# Side-chain swaps in a nanobody against a STAS/SEC14 domain-containing protein

The starting design is a 112-residue nanobody that sits against a helical surface of its target, a STAS/SEC14 domain-containing protein from Bacteroidota.

Target sequence: MKTVFEEDYLICHFDEESKVLHHIWKDKAKGDNFRKGLLKVYDTYIALKKDHPGLHWLADTRKLSVLPLADQQWLDDTWNELLFVQAGVKTHAVIIGDDAFAKYAMEKFKNTMNKRYASQQIKLETFVDEREAYDWFKKLNREG

Starting nanobody: EVQLVESGGGLVQAGGSLRLSCVASGITDDDYVMAWYRQPPGNERDWVATIVGSYTLYADSVKGRFTVSRDNAKNTLYLQMNSLEPEDTATYYCWDAWNSIWGQGTLVTVSS

In silico complex, binder last:
């Protein structure tokens, strides 16, 4: 696992063995830093995918605070299109907090994304810890 | 405020070429992800091509025929469209990811 960049609000790792681009939000992800961070991970994914087909996307959102409505709208209208259509991310995991609200919100997100992007044949899963996410990616690597 | 204005659309015969332009005003270094979409008559908008800094991405349906480029000195995004076919008929839209905004669109009609 190699750190490809770090900010005071976000750290991003590349695990070549597991084929995972893994970003971890910190508690200072506010304002423009949220969108800047995502676009920087996006740029990194595009650069790495050329040499690493099947690159997996892993987001650790456990320290990410509640986003302003404008950023939530941007995620829904813009970010998901960048990710699933334009970059062609096929396999995506999110590490969430182990609480009922986080689980409910993420289940709704999964259902919406599976419906909206059905033609892209994406696999989107949520986990409460990092180990489970990496086990899932290892399974996907064996199958594909 | 960011504004996007497309131009260069028109009527062209199949096999022909067109070059679309999108002049952007008010963009910043944070706007380094821009794209072209198209909306065929009676259909939803479909992604065509994206420029991400120095990288380019293309939808499978246009690879090898279309080229997206950017002139930063002129704040202009281009779409060079070659080997046009009737299924390329659509209104083409410029898009800025940072602000999540669209241009007004420019109509391309490809006759058989």
């Amino acid at each position: 696992m190699k750190t490809v960049f770090e900010e005071d609000y976000l750290i991003c790792h590349f695990d070549e063995e597991s084929k995972v681009l893994h970003h971890i939000w910190k508690d200072k992800a506010k304002g423009d830093n949220f969108r800047k961070g995502l676009l920087k991970v996006y740029d990194t994914y595009i650069a790495l995918k050329k040499d690493h087909p099947g690159l997996h996307w892993l987001a650790d959102t456990r320290k990410l605070s509640v986003l302003p409505l404008a950023d939530q709208q941007w995620l829904d209208d813009t970010w998901n299109e960048l990710l699933f259509v334009q970059a062609g991310v096929k396999t995506h995991a999110v590490i969430i907090g182990d609480d009922a609200f986080a689980k409910y919100a993420m289940e709704k997100f999964k259902n919406t994304m599976n419906k909206r992007y059905a033609s892209q044949q994406i696999k989107l899963e949520t986990f409460v810890d990092e180990r489970e996410a990496y086990d899932w990616f290892k399974k996907l690597n064996r199958e594909g | 405020e960011v504004q996007l204005v497309e131009s260069g659309g028109g009527l062209v015969q199949a096999g022909g070429s067109l070059r679309l332009s999108c002049v952007a005003s008010g963009i910043t270094d944070d706007d380094y992800v821009m794209a072209w979409y198209r909306q065929p008559p009676g259909n939803e908008r479909d992604w065509v091509a994206t420029i991400v800094g120095s990288y380019t991405l293309y939808a499978d349906s246009v690879k090898g025929r279309f080229t997206v480029s950017r002139d930063n000195a002129k704040n202009t995004l281009y779409l060079q469209m070659n080997s046009l076919e009737p299924e390329d008929t659509a209104t083409y839209y410029c898009w800025d990811a940072w602000n999540s905004i669209w241009g007004q669109g420019t109509l391309v009609t490809v006759s058989s």

Residues are numbered sequentially along each chain, not by an antibody scheme. The nanobody's CDR1 meets target L39 and Y42, while CDR2 lies along the stretch from Y42 to K50. CDR3 reaches target R35, K36, W74, T78 and L82, and framework residues help surround target Q86.

All structures and outcomes here come from computation, not from experiment. Each mutant is compared with the parent, the best design so far, and its swaps are kept only if it becomes the new parent.

## V52L

V52 in CDR2 rests against target Y42 and D43. What does the longer leucine do here?

Predicted binding is sharply reduced, and the mutant has no reliable pose. The site may lack room for the extra carbon.

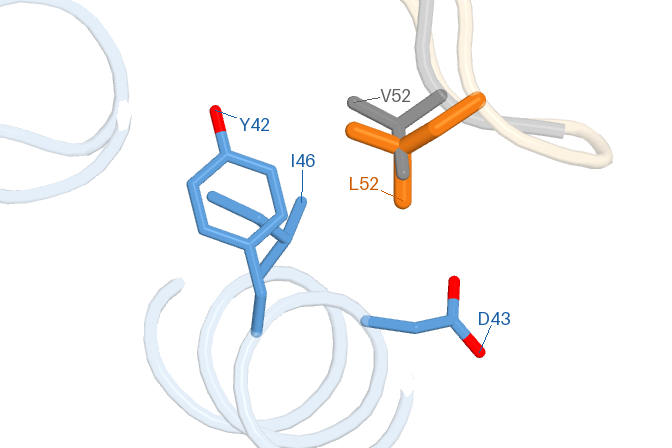
V52L beside target Y42, D43 and I46, with the old side chain gray, the new one orange and target residues blue. Here and below, any dashes link polar atoms that lie close in one sampled model; only those that persist from model to model count as bonds in the text.

## Y32M

Y32 in CDR1 touches target L39 and hydrogen-bonds to its backbone. Can methionine take its place?

The swap is predicted to be damaging, and the nanobody's placement becomes uncertain. Losing the hydroxyl and ring is a plausible cause.

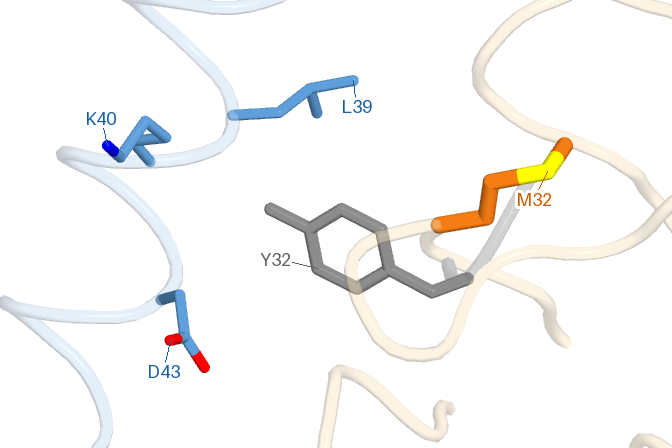
Y32M with target L39, K40 and D43.

## V52T

Threonine resembles valine, with a hydroxyl replacing one methyl. How does it fare where V52 meets target Y42 and D43?

Predicted binding is greatly improved, and this mutant becomes the parent. T52 hydrogen-bonds to D43, and nanobody Y55 now touches D43 too. The hydroxyl probably gives that carboxylate a partner without adding bulk.

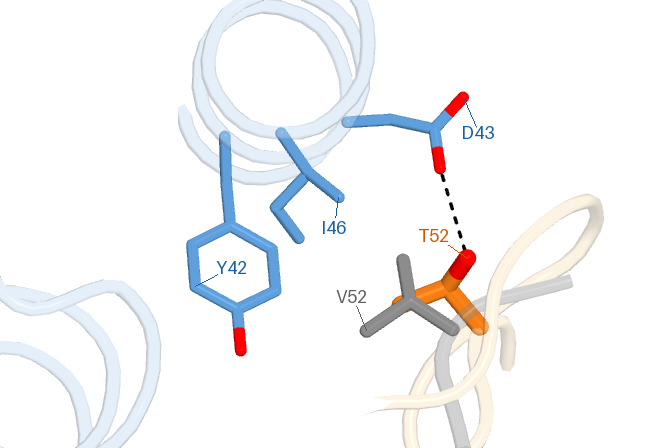
V52T with target Y42, D43 and I46.

## L57Q

L57 in CDR2 leans on target I46. What happens with a polar glutamine?

Predicted binding falls steeply, and no dependable pose emerges. An amide is likely a poor partner for isoleucine's hydrocarbon.

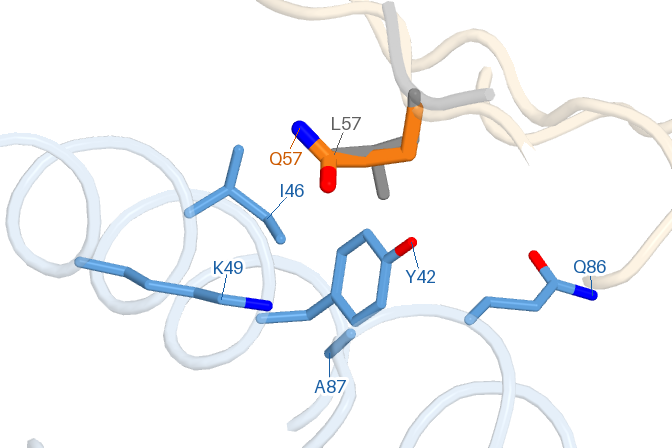
L57Q with target Y42, I46, K49, Q86 and A87.

## Y55V and W98E

Y55 in CDR2 covers target D43, I46 and A47. W98 in CDR3 lies against target D32, R35, K36 and L39, and its backbone hydrogen-bonds to R35 and W74. What if they become valine and glutamate?

The pair is predicted to be very damaging, leaving the pose unresolved. A charge beside L39 may be costly, but the two swaps cannot be judged separately.

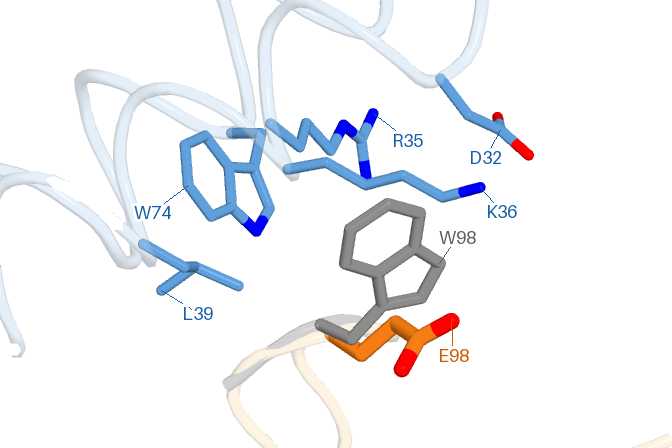
W98E, laid onto the parent's pose, with target D32, R35, K36, L39 and W74.

## T50E

T50 in CDR2 touches and hydrogen-bonds to target Q86. Does glutamate suit this spot?

Predicted binding is much reduced, with no trustworthy pose. A long, charged side chain probably fits badly where nanobody Y37 and W47 also gather around Q86.

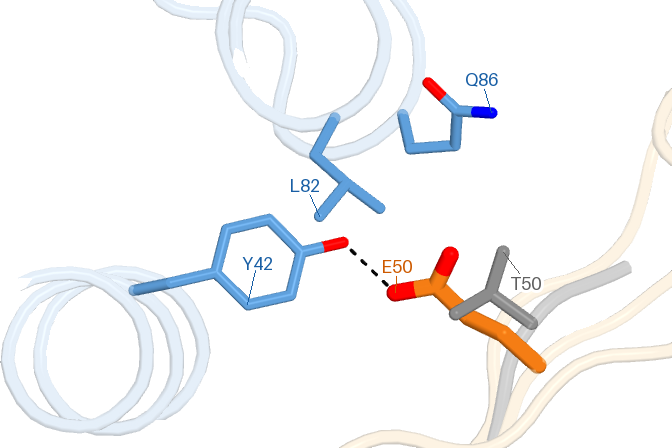
T50E with target Y42, L82 and Q86.

## S100L

S100 in CDR3 hydrogen-bonds to target T78. What is the effect of leucine?

It is predicted to be highly damaging, and the complex cannot be modelled with confidence. Leucine adds bulk and has no hydroxyl for T78, and either could matter.

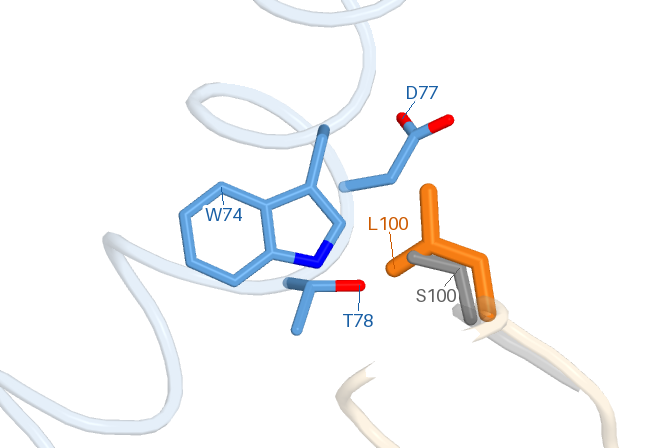
S100L, laid onto the parent's pose, with target W74, D77 and T78.

## W95Y

W95 in CDR3 presses against target T78 and L82. How does the smaller tyrosine ring compare?

Predicted binding is strongly reduced. Y95 hydrogen-bonds to T78, and nanobody W47 gains a bond to Q86. However, positions 95 and 97 both lose L82, and W98 loses its backbone bond to W74. The broad tryptophan ring seems to seat CDR3 in a way that new polar contacts cannot replace.

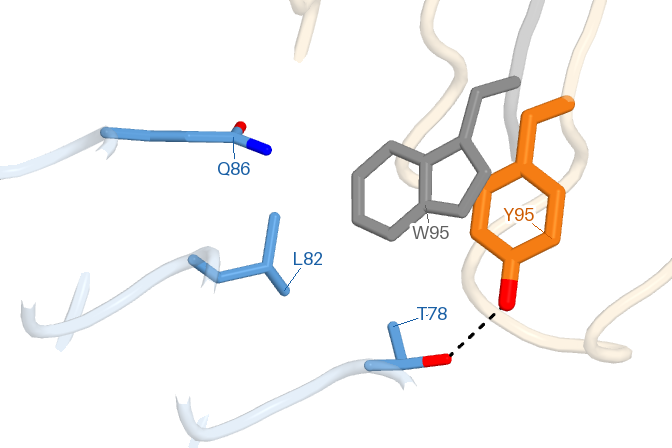
W95Y with target T78, L82 and Q86.

## D30S and L57F

D30 in CDR1 forms a salt bridge with target K36, and L57 touches target I46. What do serine and phenylalanine bring together?

Predicted binding is reduced. F57 reaches Y42, I46 and Q86, but S30 makes no lasting contact, and nanobody W47 loses target V85. The missing salt bridge, the larger ring or both could be responsible.

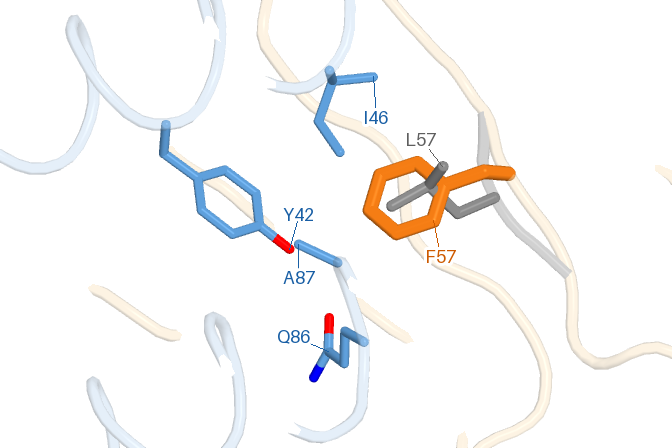
L57F with target Y42, I46, Q86 and A87.

## T52I

T52 hydrogen-bonds to target D43. Isoleucine shares its branching, so how does it compare?

The swap is predicted to be severely damaging. I52 touches Y42 and D43 without the hydrogen bond, and nanobody V33 loses Y42. Together with valine and leucine, this suggests that the site favors a small hydrogen-bond donor.

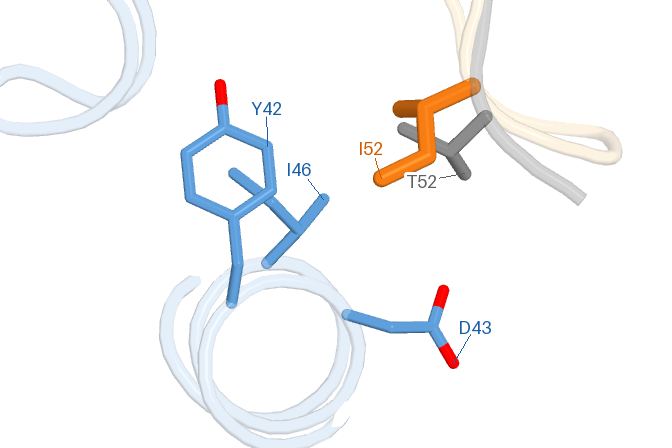
T52I with target Y42, D43 and I46.

## S100G

Glycine removes the side chain with which S100 bonds to target T78. What follows?

Predicted binding is reduced, though less than with leucine. G100 only grazes T78. Since nothing bulky is added, the hydroxyl itself appears useful, although extra loop flexibility may contribute.

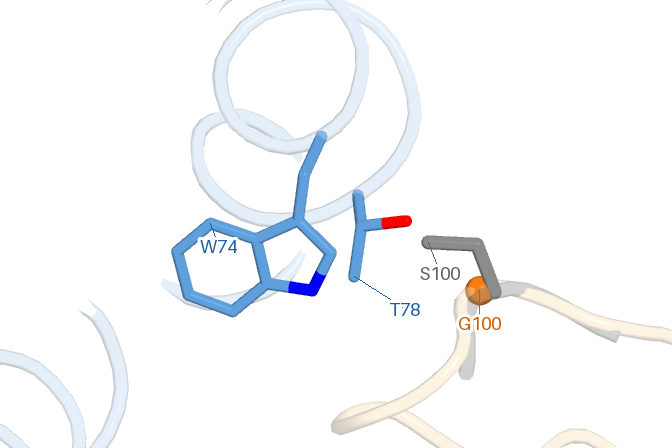
S100G with target W74 and T78.

## L57W

What happens when tryptophan replaces L57 against target I46?

Predicted binding drops markedly. W57 touches Y42, I46 and Q86 and hydrogen-bonds to the Q86 backbone, while nanobody W47 loses V85, as it does in the mutant with F57. A large ring may disturb its neighbors, but the contacts do not explain so large a loss.

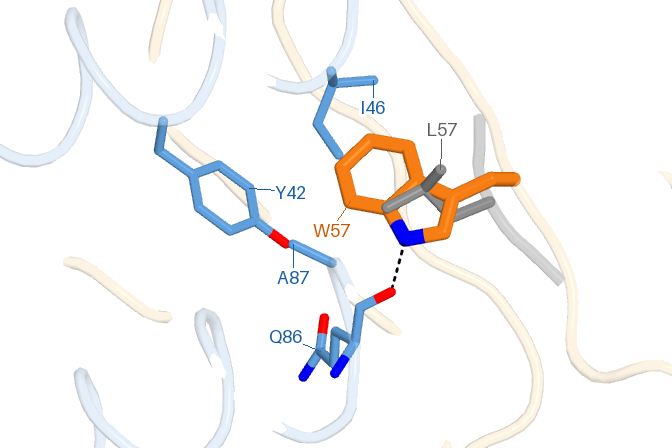
L57W with target Y42, I46, Q86 and A87.

## S100R

How does a long, positive arginine behave in place of S100, the partner of target T78?

It is predicted to be very damaging. The pose shifts and R100 finds no stable partner. Nanobody A97 loses L82 and W98 loses its bond to W74, suggesting that arginine unseats CDR3.

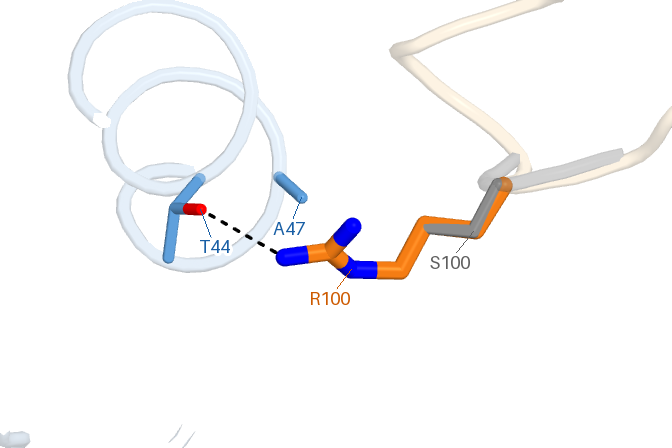
S100R, with the parent laid onto the new pose, and target T44 and A47.

## S100K

Lysine is also positive, but slimmer. Can it stand in for S100 at target T78?

Predicted binding is greatly reduced. K100 touches W74 and forms a salt bridge with D77, but the T78 bond disappears, as do nanobody contacts from V33 to Y42 and from Y37 to E81. All four replacements remove serine's hydroxyl, and the bulky ones probably add strain.

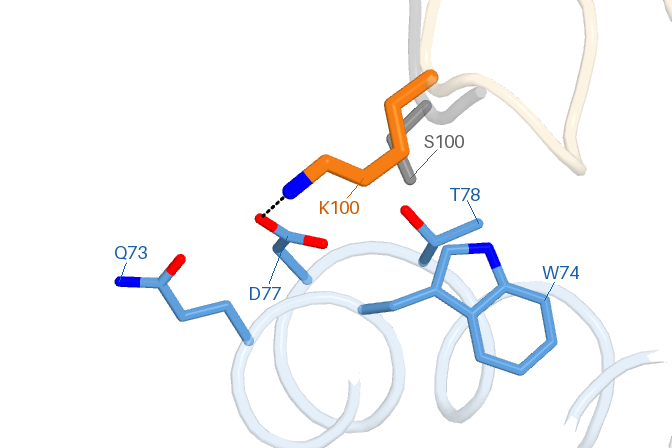
S100K with target Q73, W74, D77 and T78.

## W98L

W98 spans target D32, R35, K36 and L39, with backbone bonds to R35 and W74. What does the smaller leucine do?

The swap is predicted to be advantageous, and the mutant becomes the parent. L98 keeps R35, K36, L39 and the bond to R35, but gives up D32 and W74. Nanobody Y32 now bonds to the K40 backbone and touches D43, and V33 gains L39, while Y37 loses E81 and W47 loses V85. A smaller hydrophobic side chain may let CDR1 settle closer.

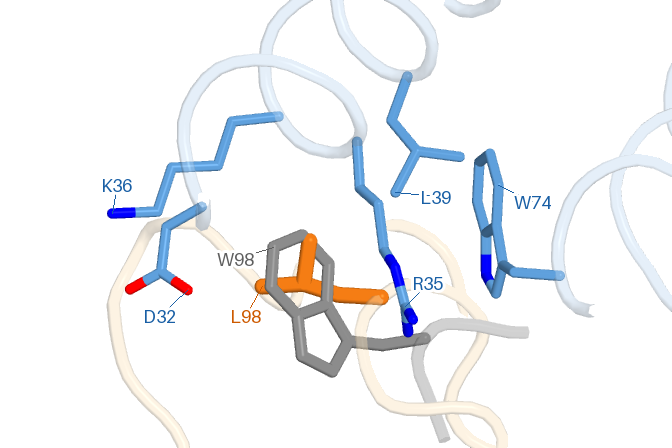
W98L with target D32, R35, K36, L39 and W74.

## L57K

In this parent, L57 touches target I46 and Q86. How does lysine fare?

Predicted binding is reduced by a wide margin. K57 bonds to the Q86 backbone but leaves I46. Nanobody S54 gains a bond to D43, while Y32 loses K40 and D43. Taken together, the swaps at 57 suggest a preference for a medium-sized nonpolar side chain.

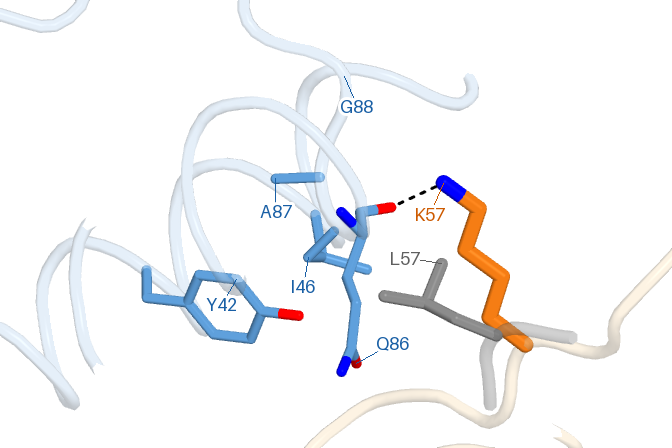
L57K with target Y42, I46, Q86, A87 and G88.

## G53R and Y55A

In CDR2, G53 only brushes target D43, while Y55 covers I46, A47 and K50. What comes of arginine and alanine here?

Predicted binding is improved, making this mutant the parent. A55 has little contact with I46, but R53 bonds to D43 through its backbone. Nanobody S54 now bonds to D43 through both backbone and side chain, and touches A47. The loop appears to close around D43, though neither swap can be credited alone.

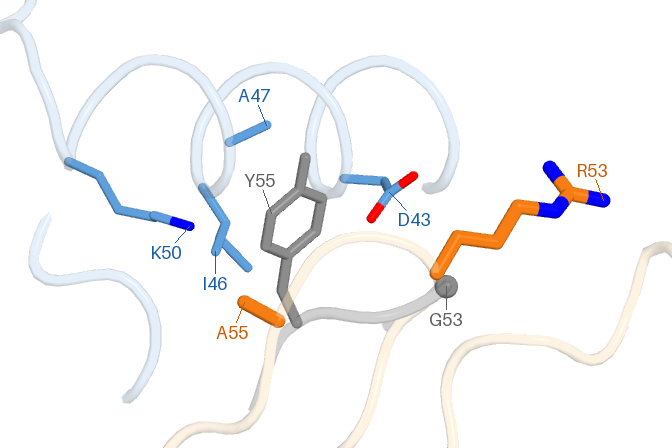
G53R and Y55A with target D43, I46, A47 and K50.

## Y32T and S54Y

Y32 bonds to the backbone of target K40 and touches D43. S54 bonds to D43 and touches A47. What if they become threonine and tyrosine?

The combination is predicted to be damaging. T32 keeps no consistent contact, and Y54 rests against D43 without hydrogen bonds. Either loss could account for the result.

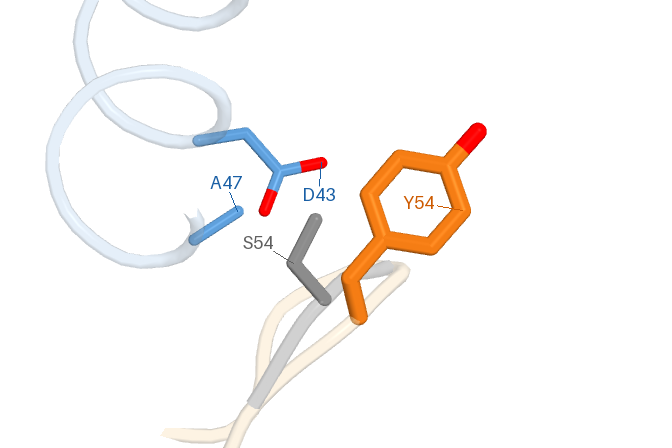
S54Y with target D43 and A47.

## The final design

The best design carries V52T, G53R, Y55A and W98L. Its predicted binding is greatly improved over the start, and its interface is modelled with confidence.

Final nanobody: EVQLVESGGGLVQAGGSLRLSCVASGITDDDYVMAWYRQPPGNERDWVATITRSATLYADSVKGRFTVSRDNAKNTLYLQMNSLEPEDTATYYCWDALNSIWGQGTLVTVSS

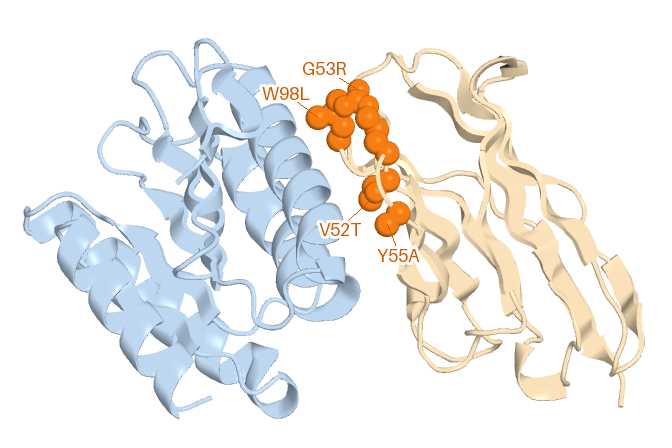
The final complex, with the target pale blue, the nanobody pale orange and side chains that differ from the start as orange spheres.

## What this target wants

The predictions favor compact hydrogen-bonding side chains at three points: nanobody T52 and S54 at target D43, T50 at Q86, and S100 at T78. The backbone of positions 53 and 54 adds further bonds to D43.

Between these points they favor nonpolar groups of matching size: leucine at 57 against target I46, tryptophan at 95 over T78 and L82, and leucine at 98 beside R35, K36 and L39. In CDR1, tyrosine at 32 is favored for reaching the target backbone. Nanobody D30 pairs with target K36, though it is never changed alone.

The predictions argue against larger hydrophobic residues at 52, glutamate at 50, polar groups or large rings at 57, tyrosine at 95, and either glycine or long side chains at 100. A new hydrogen bond or salt bridge is no guarantee of better predicted binding when neighboring contacts are lost.